The target is a TIGR03668 family PPOX class F420-dependent oxidoreductase from a Chloroflexota bacterium.

Target sequence: MISEPELAFVLEQRVAHLATADAAGRPHVVPVCFAITEGCFWIPIDEKPKRTLRLRRLQNIEENSAVGLIFDHYDDDDWSRLGWLMVSGQAAIIEAGDEHRRAIAGLRERYRQYREMALEERPVIKVTPERVTSWGTLSA

Starting minibinder sequence: QSGLDPRSQEEREEQRRRRRLRRAQLFYHRVTVAAREGNAAKIEALISEFEAREPDSESARSALALARETLEEVRRRNRERAQ

Predicted complex (target, then binder):
Amino acid sequence: MISEPELAFVLEQRVAHLATADAAGRPHVVPVCFAITEGCFWIPIDEKPKRTLRLRRLQNIEENSAVGLIFDHYDDDDWSRLGWLMVSGQAAIIEAGDEHRRAIAGLRERYRQYREMALEERPVIKVTPERVTSWGTLSA
Amino acid sequence: QSGLDPRSQEEREEQRRRRRLRRAQLFYHRVTVAAREGNAAKIEALISEFEAREPDSESARSALALARETLEEVRRRNRERAQ
């Protein structure tokens, strides 16, 4: 269960980094926007694959549902204020339904840019946390 | 009147909106923790404190609506356990 200080730290961040791996364990890491609601993290697909190929992160999740998310803060003026929070968990690809609709609403609340994007026609990645680990200063 | 750049005003407004949303989400998180404990009195106190301190906004109204629904659900479960 994410604690209140951990949630506050996460909510301060505008970008997280999503780690996925294929069936062979080959890693892939991308920056992502996110929402958190109902105890899960919700990651939009805000770009289309070039050509006909499915995005690497989606292919990886289909082969291996284990994922990681990291949230971090860097302060060049004062390294005593550095901190990060890492989530490990399981990802699912959510294509439609009530969960999908609520996830998109949460994303549009956090990122005004998504209000004009046709997210309804794209999947959302649902990350169910299994473990939360942190280090450093989580308070602002 | 110099210094009132529309982009700068829009950015400040967006930052305020984000802070309001963040506060509302932290408030509702506290409500869900109290709900897991079956603690309706704590939920009532959280709602009262949030209403007293938080300016009116779409985020605040939405969070309060969810909190009140959660309160009623907890009250219902508590009554059922007492029977």

All structures and effects on binding described here are computed predictions, and none has been measured.

## Trial 1

The R22Y and L26F variant is predicted to bind the target far worse than the starting design, which remains the running best. Binder Arg22 originally rests against target Leu11 and forms a salt bridge with Glu12, while binder Leu26 covers target Leu7, Ala8 and Leu11. The variant cannot be placed reliably, so its contacts are unknown. Two aromatic rings may fit this target helix poorly, and tyrosine cannot supply the lost charge.

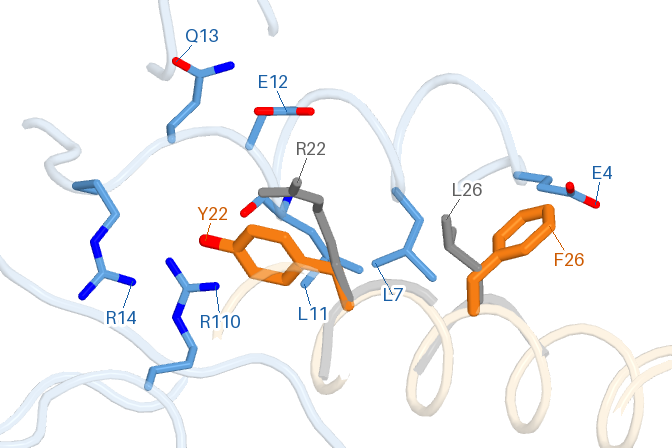
R22Y and L26F overlaid on the earlier pose near target Leu7, Leu11 and Glu12, with old side chains gray, new ones orange and target residues blue. Only one of the repeated predictions is pictured each time, with dashes for its possible hydrogen bonds; the description keeps to bonds found in a majority of the models.

## Trial 2

With E10R and R22Q, the modelled complex seems more loosely bound. Binder Gln22 still touches target Leu11, but the salt bridge to Glu12 becomes a hydrogen bond. Binder Glu10 only grazes target Arg112, whereas Arg10 brings a like charge close to it. Binder Arg17 also loses its hydrogen bond to the backbone of target Glu109. Poorer charge matching from either swap could be responsible.

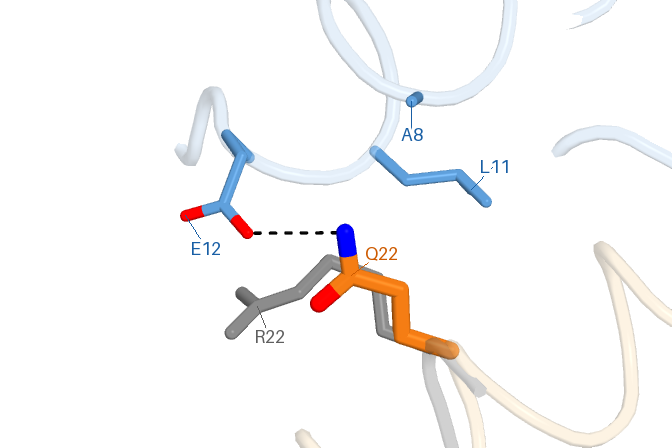
R22Q beside target Ala8, Leu11 and Glu12.

## Trial 3

E10I and R22Y are expected to render the binder far less potent at binding than the running best. Both new side chains find partners: binder Ile10 meets target Arg112, and binder Tyr22 lies across target Ala8, Leu11 and Glu12. However, the binder shifts, losing the salt bridge to target Glu12 and the hydrogen bond to the Glu109 backbone. Extra packing apparently does not compensate.

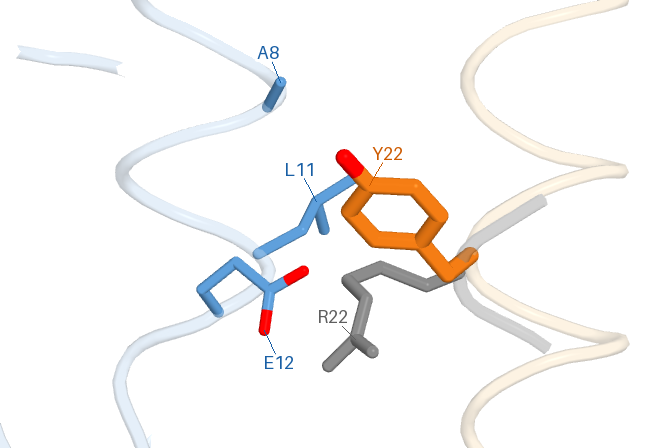
R22Y beside target Ala8, Leu11 and Glu12.

## Trial 4

For R17D and H29Y, predicted affinity goes down. Binder Tyr29 keeps the histidine's contacts with target Glu4 and Leu7, adding Ser3 and a hydrogen bond to the Ile2 backbone. Binder Asp17 gives up the arginine's hydrogen bond to the backbone of target Glu109 and only brushes Arg112. The shorter reach at position 17 may outweigh the tyrosine's gains, although the swaps are not tested separately.

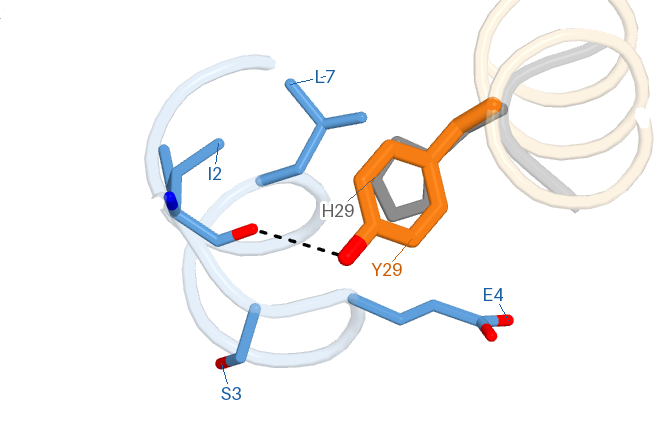
H29Y with target Ile2, Ser3, Glu4 and Leu7.

## Trial 5

L26R and R36D are predicted to weaken binding greatly. In the running best, binder Leu26 sits on target Leu7, Ala8 and Leu11, and binder Arg36 touches target Met1. No dependable arrangement emerges for the variant. Placing a charge on the nonpolar patch beneath position 26 is a plausible cost, though the aspartate may also contribute.

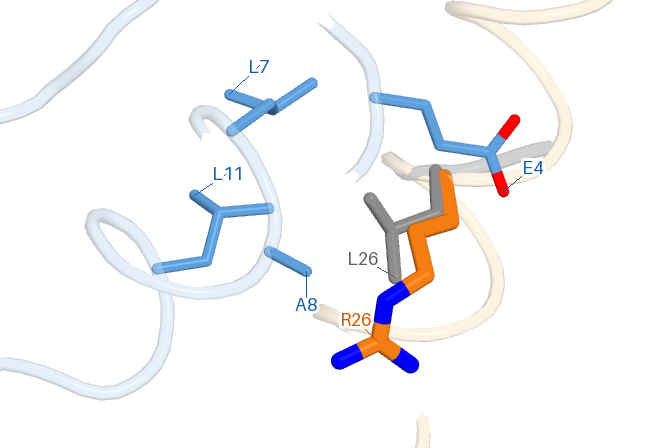
L26R overlaid on the earlier pose near target Glu4, Leu7, Ala8 and Leu11.

## Trial 6

The R18N and L21K variant is modelled as a far worse binder than the running best. Binder Arg18 lies against target Arg14 despite their like charges, and binder Leu21 leans on target Glu109 and Arg110. The variant's placement is too uncertain to show new contacts. Asparagine should ease the repulsion, which tentatively implicates the lysine, a charge replacing a nonpolar group beside target Arg110.

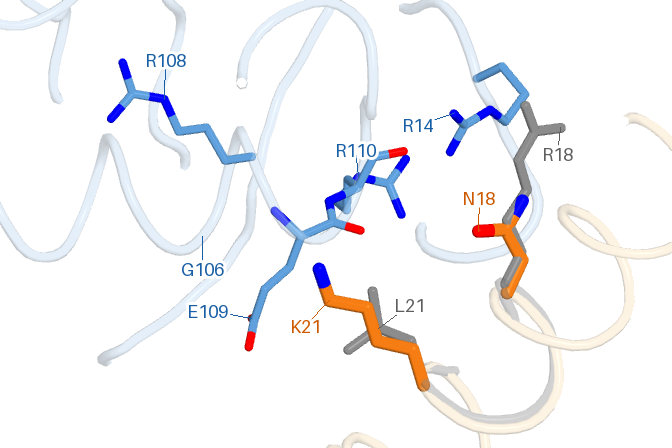
R18N and L21K overlaid on the earlier pose near target Arg14, Glu109 and Arg110.

## Trial 7

With R17I and R30G, the computed complex seems much more loosely bound. The swaps remove the side chains that link binder position 17 to the backbone of target Glu109 and position 30, through a salt bridge, to target Glu4. No well-defined binding mode remains. Losing two widely spaced polar anchors may explain this, and glycine could also destabilize the binder's helix.

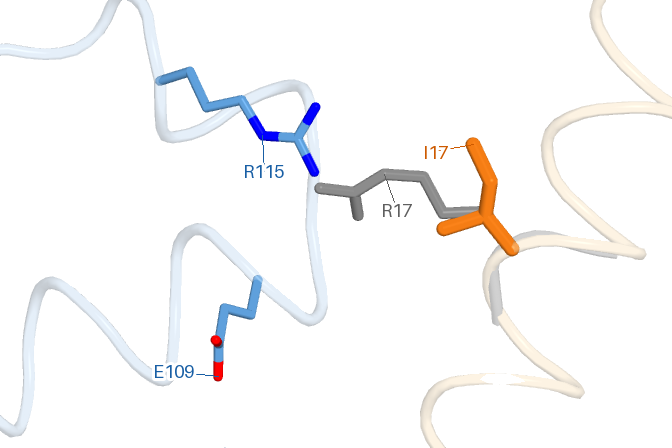
R17I overlaid on the earlier pose near target Glu109 and Arg115.

## Trial 8

Q25V and R36Q are expected to make the binder less effective at binding than the running best. Binder Gln25 touches target Leu11 and hydrogen bonds to the Ile36 backbone. Valine contacts target Leu7 and Leu11 but cannot make that bond, possibly leaving the backbone without a partner. Binder Gln36 retains the contact with target Met1. Elsewhere, binder Glu14 gains a salt bridge to target Arg115, while binder Arg17 loses its hydrogen bond to target Glu109.

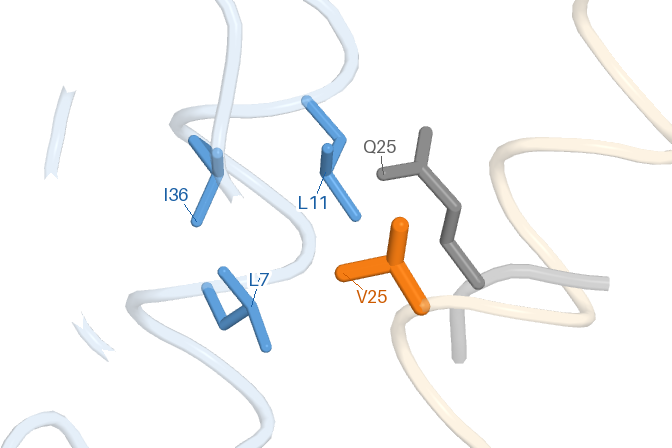
Q25V among target Leu7, Leu11 and Ile36.

## Trial 9

For L26I and R30T, predicted affinity drops sharply. Threonine cannot reproduce the salt bridge from binder Arg30 to target Glu4, and isoleucine alters the shape presented to target Leu7, Ala8 and Leu11. Both new residues are beta-branched and less favorable in a helix than those they replace. These explanations are tentative because the variant has no trustworthy position on the target.

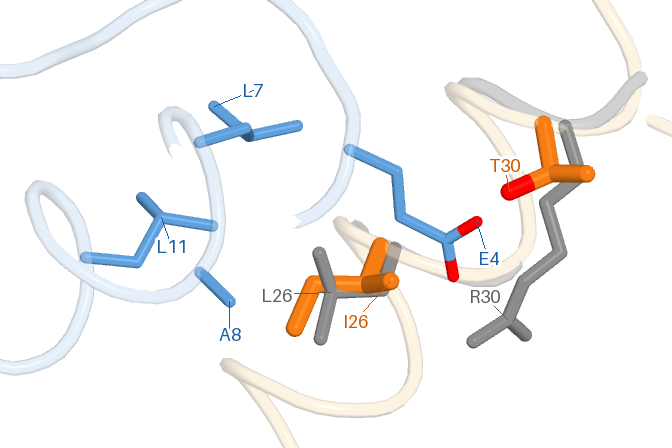
L26I and R30T with target Glu4, Leu7, Ala8 and Leu11.

## Trial 10

R17I and R22Q are computed to weaken binding severely. Binder Arg17 normally reaches the backbone of target Glu109, and binder Arg22 pairs with target Glu12. Without them, the model finds no convincing fit. Each swap has already appeared in a losing pair, which suggests that these arginines matter without establishing the share of either.

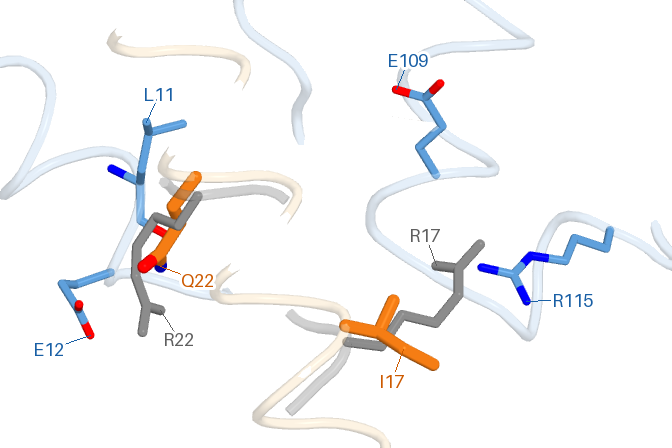
R17I and R22Q with target Leu11, Glu12, Glu109 and Arg115.

## Trial 11

With L21Y and N39D installed, the design is predicted to be a superior binder. Binder Tyr21 keeps the leucine's contacts with target Glu109 and Arg110, extends to Leu11 and Gly106, and hydrogen bonds to the Ile36 backbone. Binder Arg17 trades its backbone hydrogen bond for a salt bridge with target Glu109, binder Glu14 engages target Arg112 and Arg115, and binder Arg36 leaves target Met1.

Position 39, in a binder loop, makes no lasting target contact before or after. The tyrosine, with its broad ring and polar tip, is therefore the likelier contributor, although it is not tested alone. Both swaps enter the running best.

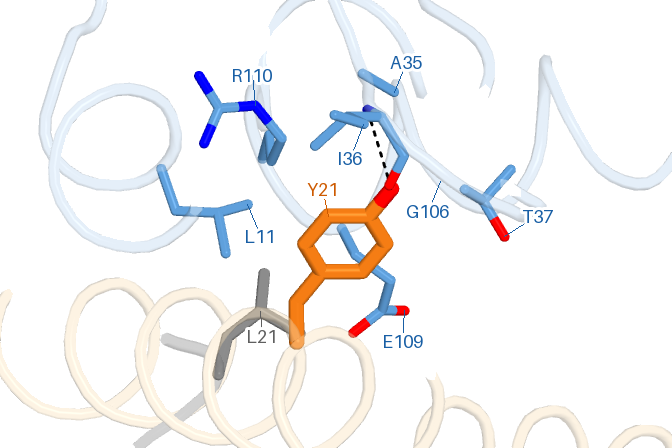
L21Y among target Leu11, Ile36, Gly106, Glu109 and Arg110.

## Trial 12

The Y21T and R30K variant is predicted to bind far worse than the new running best. Its position on the target is unresolved. Threonine is probably too short to span target Leu11, Ile36 and Arg110 as binder Tyr21 does. Lysine preserves the charge of binder Arg30, but may not reproduce its salt bridge with target Glu4.

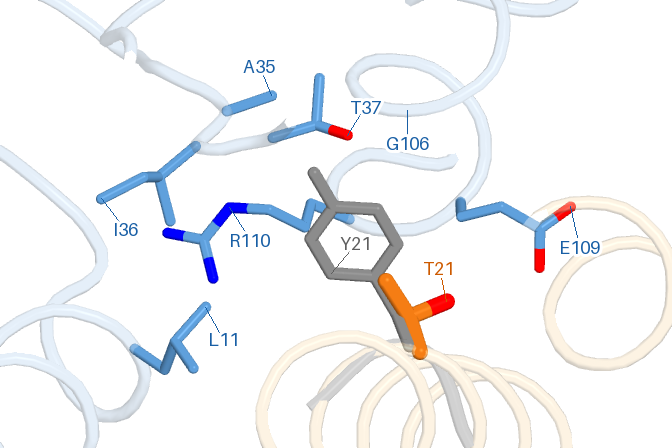
Y21T overlaid on the earlier pose near target Leu11, Ile36, Gly106, Glu109 and Arg110.

## Trial 13

With Q25V and T32R, the modelled complex seems more tightly bound, and both swaps are carried forward. Binder Gln25 touches target Leu11 and Thr37, whereas Val25 settles against the nonpolar Leu7, Leu11 and Ile36. Binder Arg32 reaches target Glu38, where threonine has no consistent contact, and binder His29 and Arg36 pick up target Met1.

Q25V is also part of the losing pair in trial 8, where it costs a hydrogen bond to target Ile36. Binder Tyr21 now supplies that bond, which may free position 25 for hydrophobic packing. The different accompanying swap could also explain the contrast.

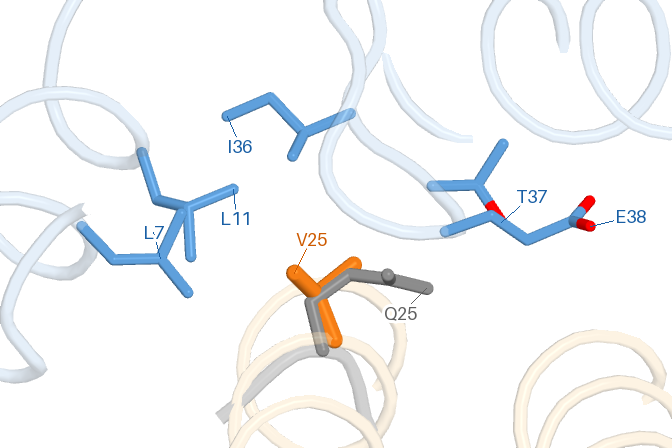
Q25V with target Leu7, Leu11, Ile36, Thr37 and Glu38.

## Trial 14

L26Y and S62M are expected to leave the binder less potent at binding than the running best. Binder Tyr26 adds target Ala8 to the leucine's contacts with Leu7 and Leu11. On the binder's third helix, Met62 lies against target Arg102 and Ala105, whereas serine scarcely reaches Arg102. However, binder Arg22 loses its salt bridge to target Glu12, perhaps because the bulky ring one turn away disturbs it.

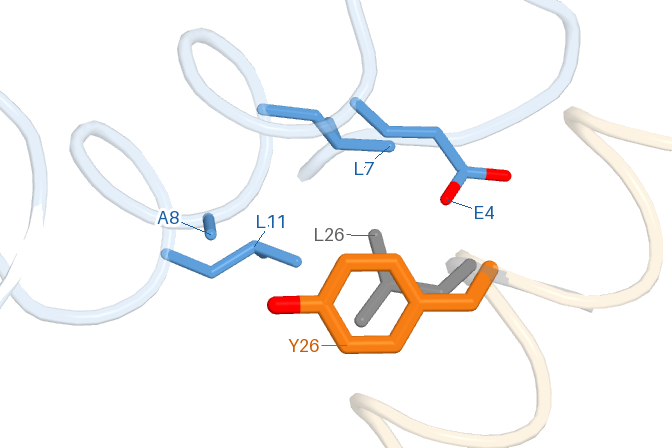
L26Y beside target Glu4, Leu7, Ala8 and Leu11.

## Trial 15

For R18E and R32S, predicted affinity is about level, and the running best is unchanged. Binder Arg18 sits near the like charges of target Arg14 and Arg112, whereas Glu18 forms salt bridges with target Arg14 and Arg110. Binder Ser32 loses the contact with target Glu38. Binder Arg22 and Ser59 gain hydrogen bonds to the target's Leu11 backbone and Glu109, respectively, but Arg22 also approaches the positive target Arg110. Gains and losses may cancel.

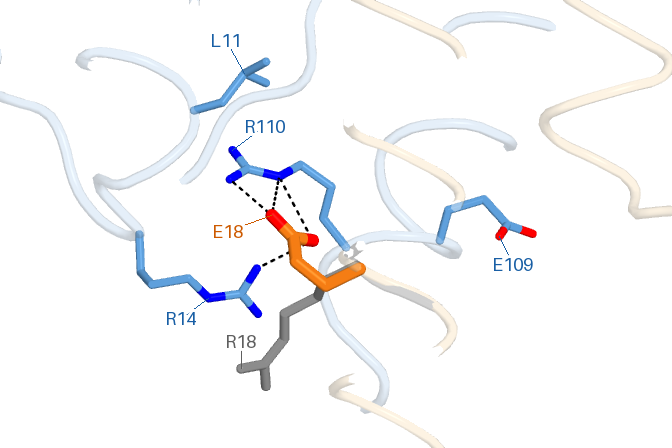
R18E with target Leu11, Arg14, Glu109 and Arg110.

## Trial 16

E14L and R17K are predicted to weaken binding. Binder Leu14 still rests on target Arg112 but cannot form the glutamate's salt bridge with Arg115. Binder Lys17 preserves the salt bridge to target Glu109 and stays near the like charge of Arg115, without packing against it as arginine does. The missing charge pair is a plausible cause, though either swap could contribute.

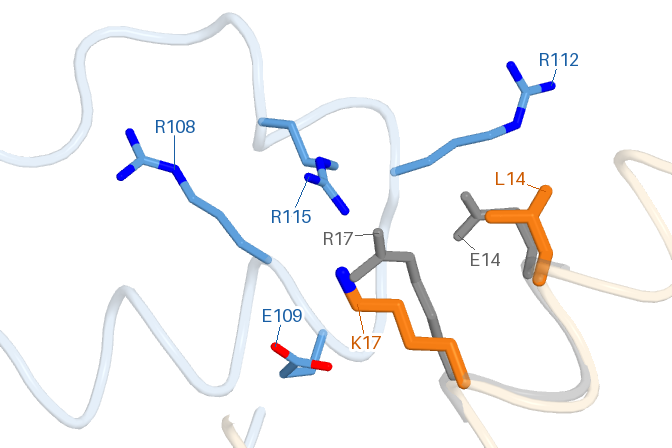
E14L and R17K with target Glu109, Arg112 and Arg115.

## Final design and target preferences

The best design overall comes from trial 13. It carries L21Y, Q25V, T32R and N39D and is predicted to bind better than the starting design, with a confidently modelled interface.

Final sequence: QSGLDPRSQEEREEQRRRRRYRRAVLFYHRVRVAAREGDAAKIEALISEFEAREPDSESARSALALARETLEEVRRRNRERAQ

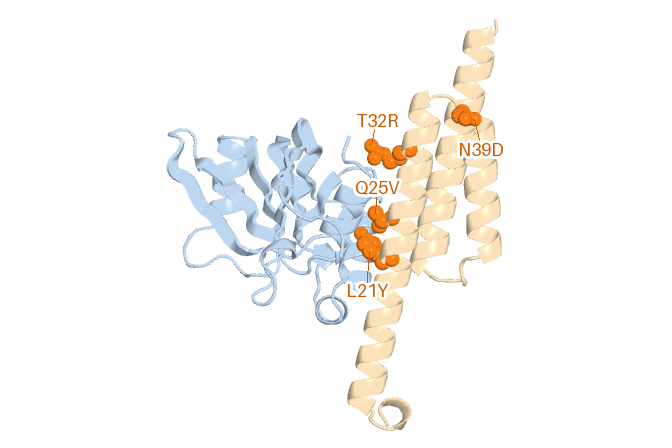
The whole final complex, with the target pale blue, the binder pale orange and the side chains changed by L21Y, Q25V, T32R and N39D as orange spheres.

The predictions favor an interface carried by the binder's first helix, although paired swaps make each positional preference an inference. At its center, binder Tyr21 spans target Leu11, Gly106, Glu109 and Arg110 and hydrogen bonds to the Ile36 backbone. With that bond supplied, binder Val25 and Leu26 provide compact nonpolar cover for target Leu7 and Leu11.

Around this center, the predictions favor complementary charges. Binder Glu10, Glu11 and Glu14 face target Arg112 and Arg115, while binder Arg17, Arg22 and Arg30 pair with target Glu109, Glu12 and Glu4, respectively. At the edge, binder His29 and Arg36 meet the target's N-terminus, and binder Tyr28, Arg32 and Leu66 contact target Glu38. Glutamate at binder position 18 is tolerated alongside serine at 32, with no net gain.

In the binder, the predictions disfavor replacing the arginines at 17, 22 and 30, removing the acids at 10 and 14, putting lysine or threonine at 21, and exchanging Leu26 for an aromatic, charged or beta-branched residue. Added contacts tend not to help when an existing salt bridge is lost along the way.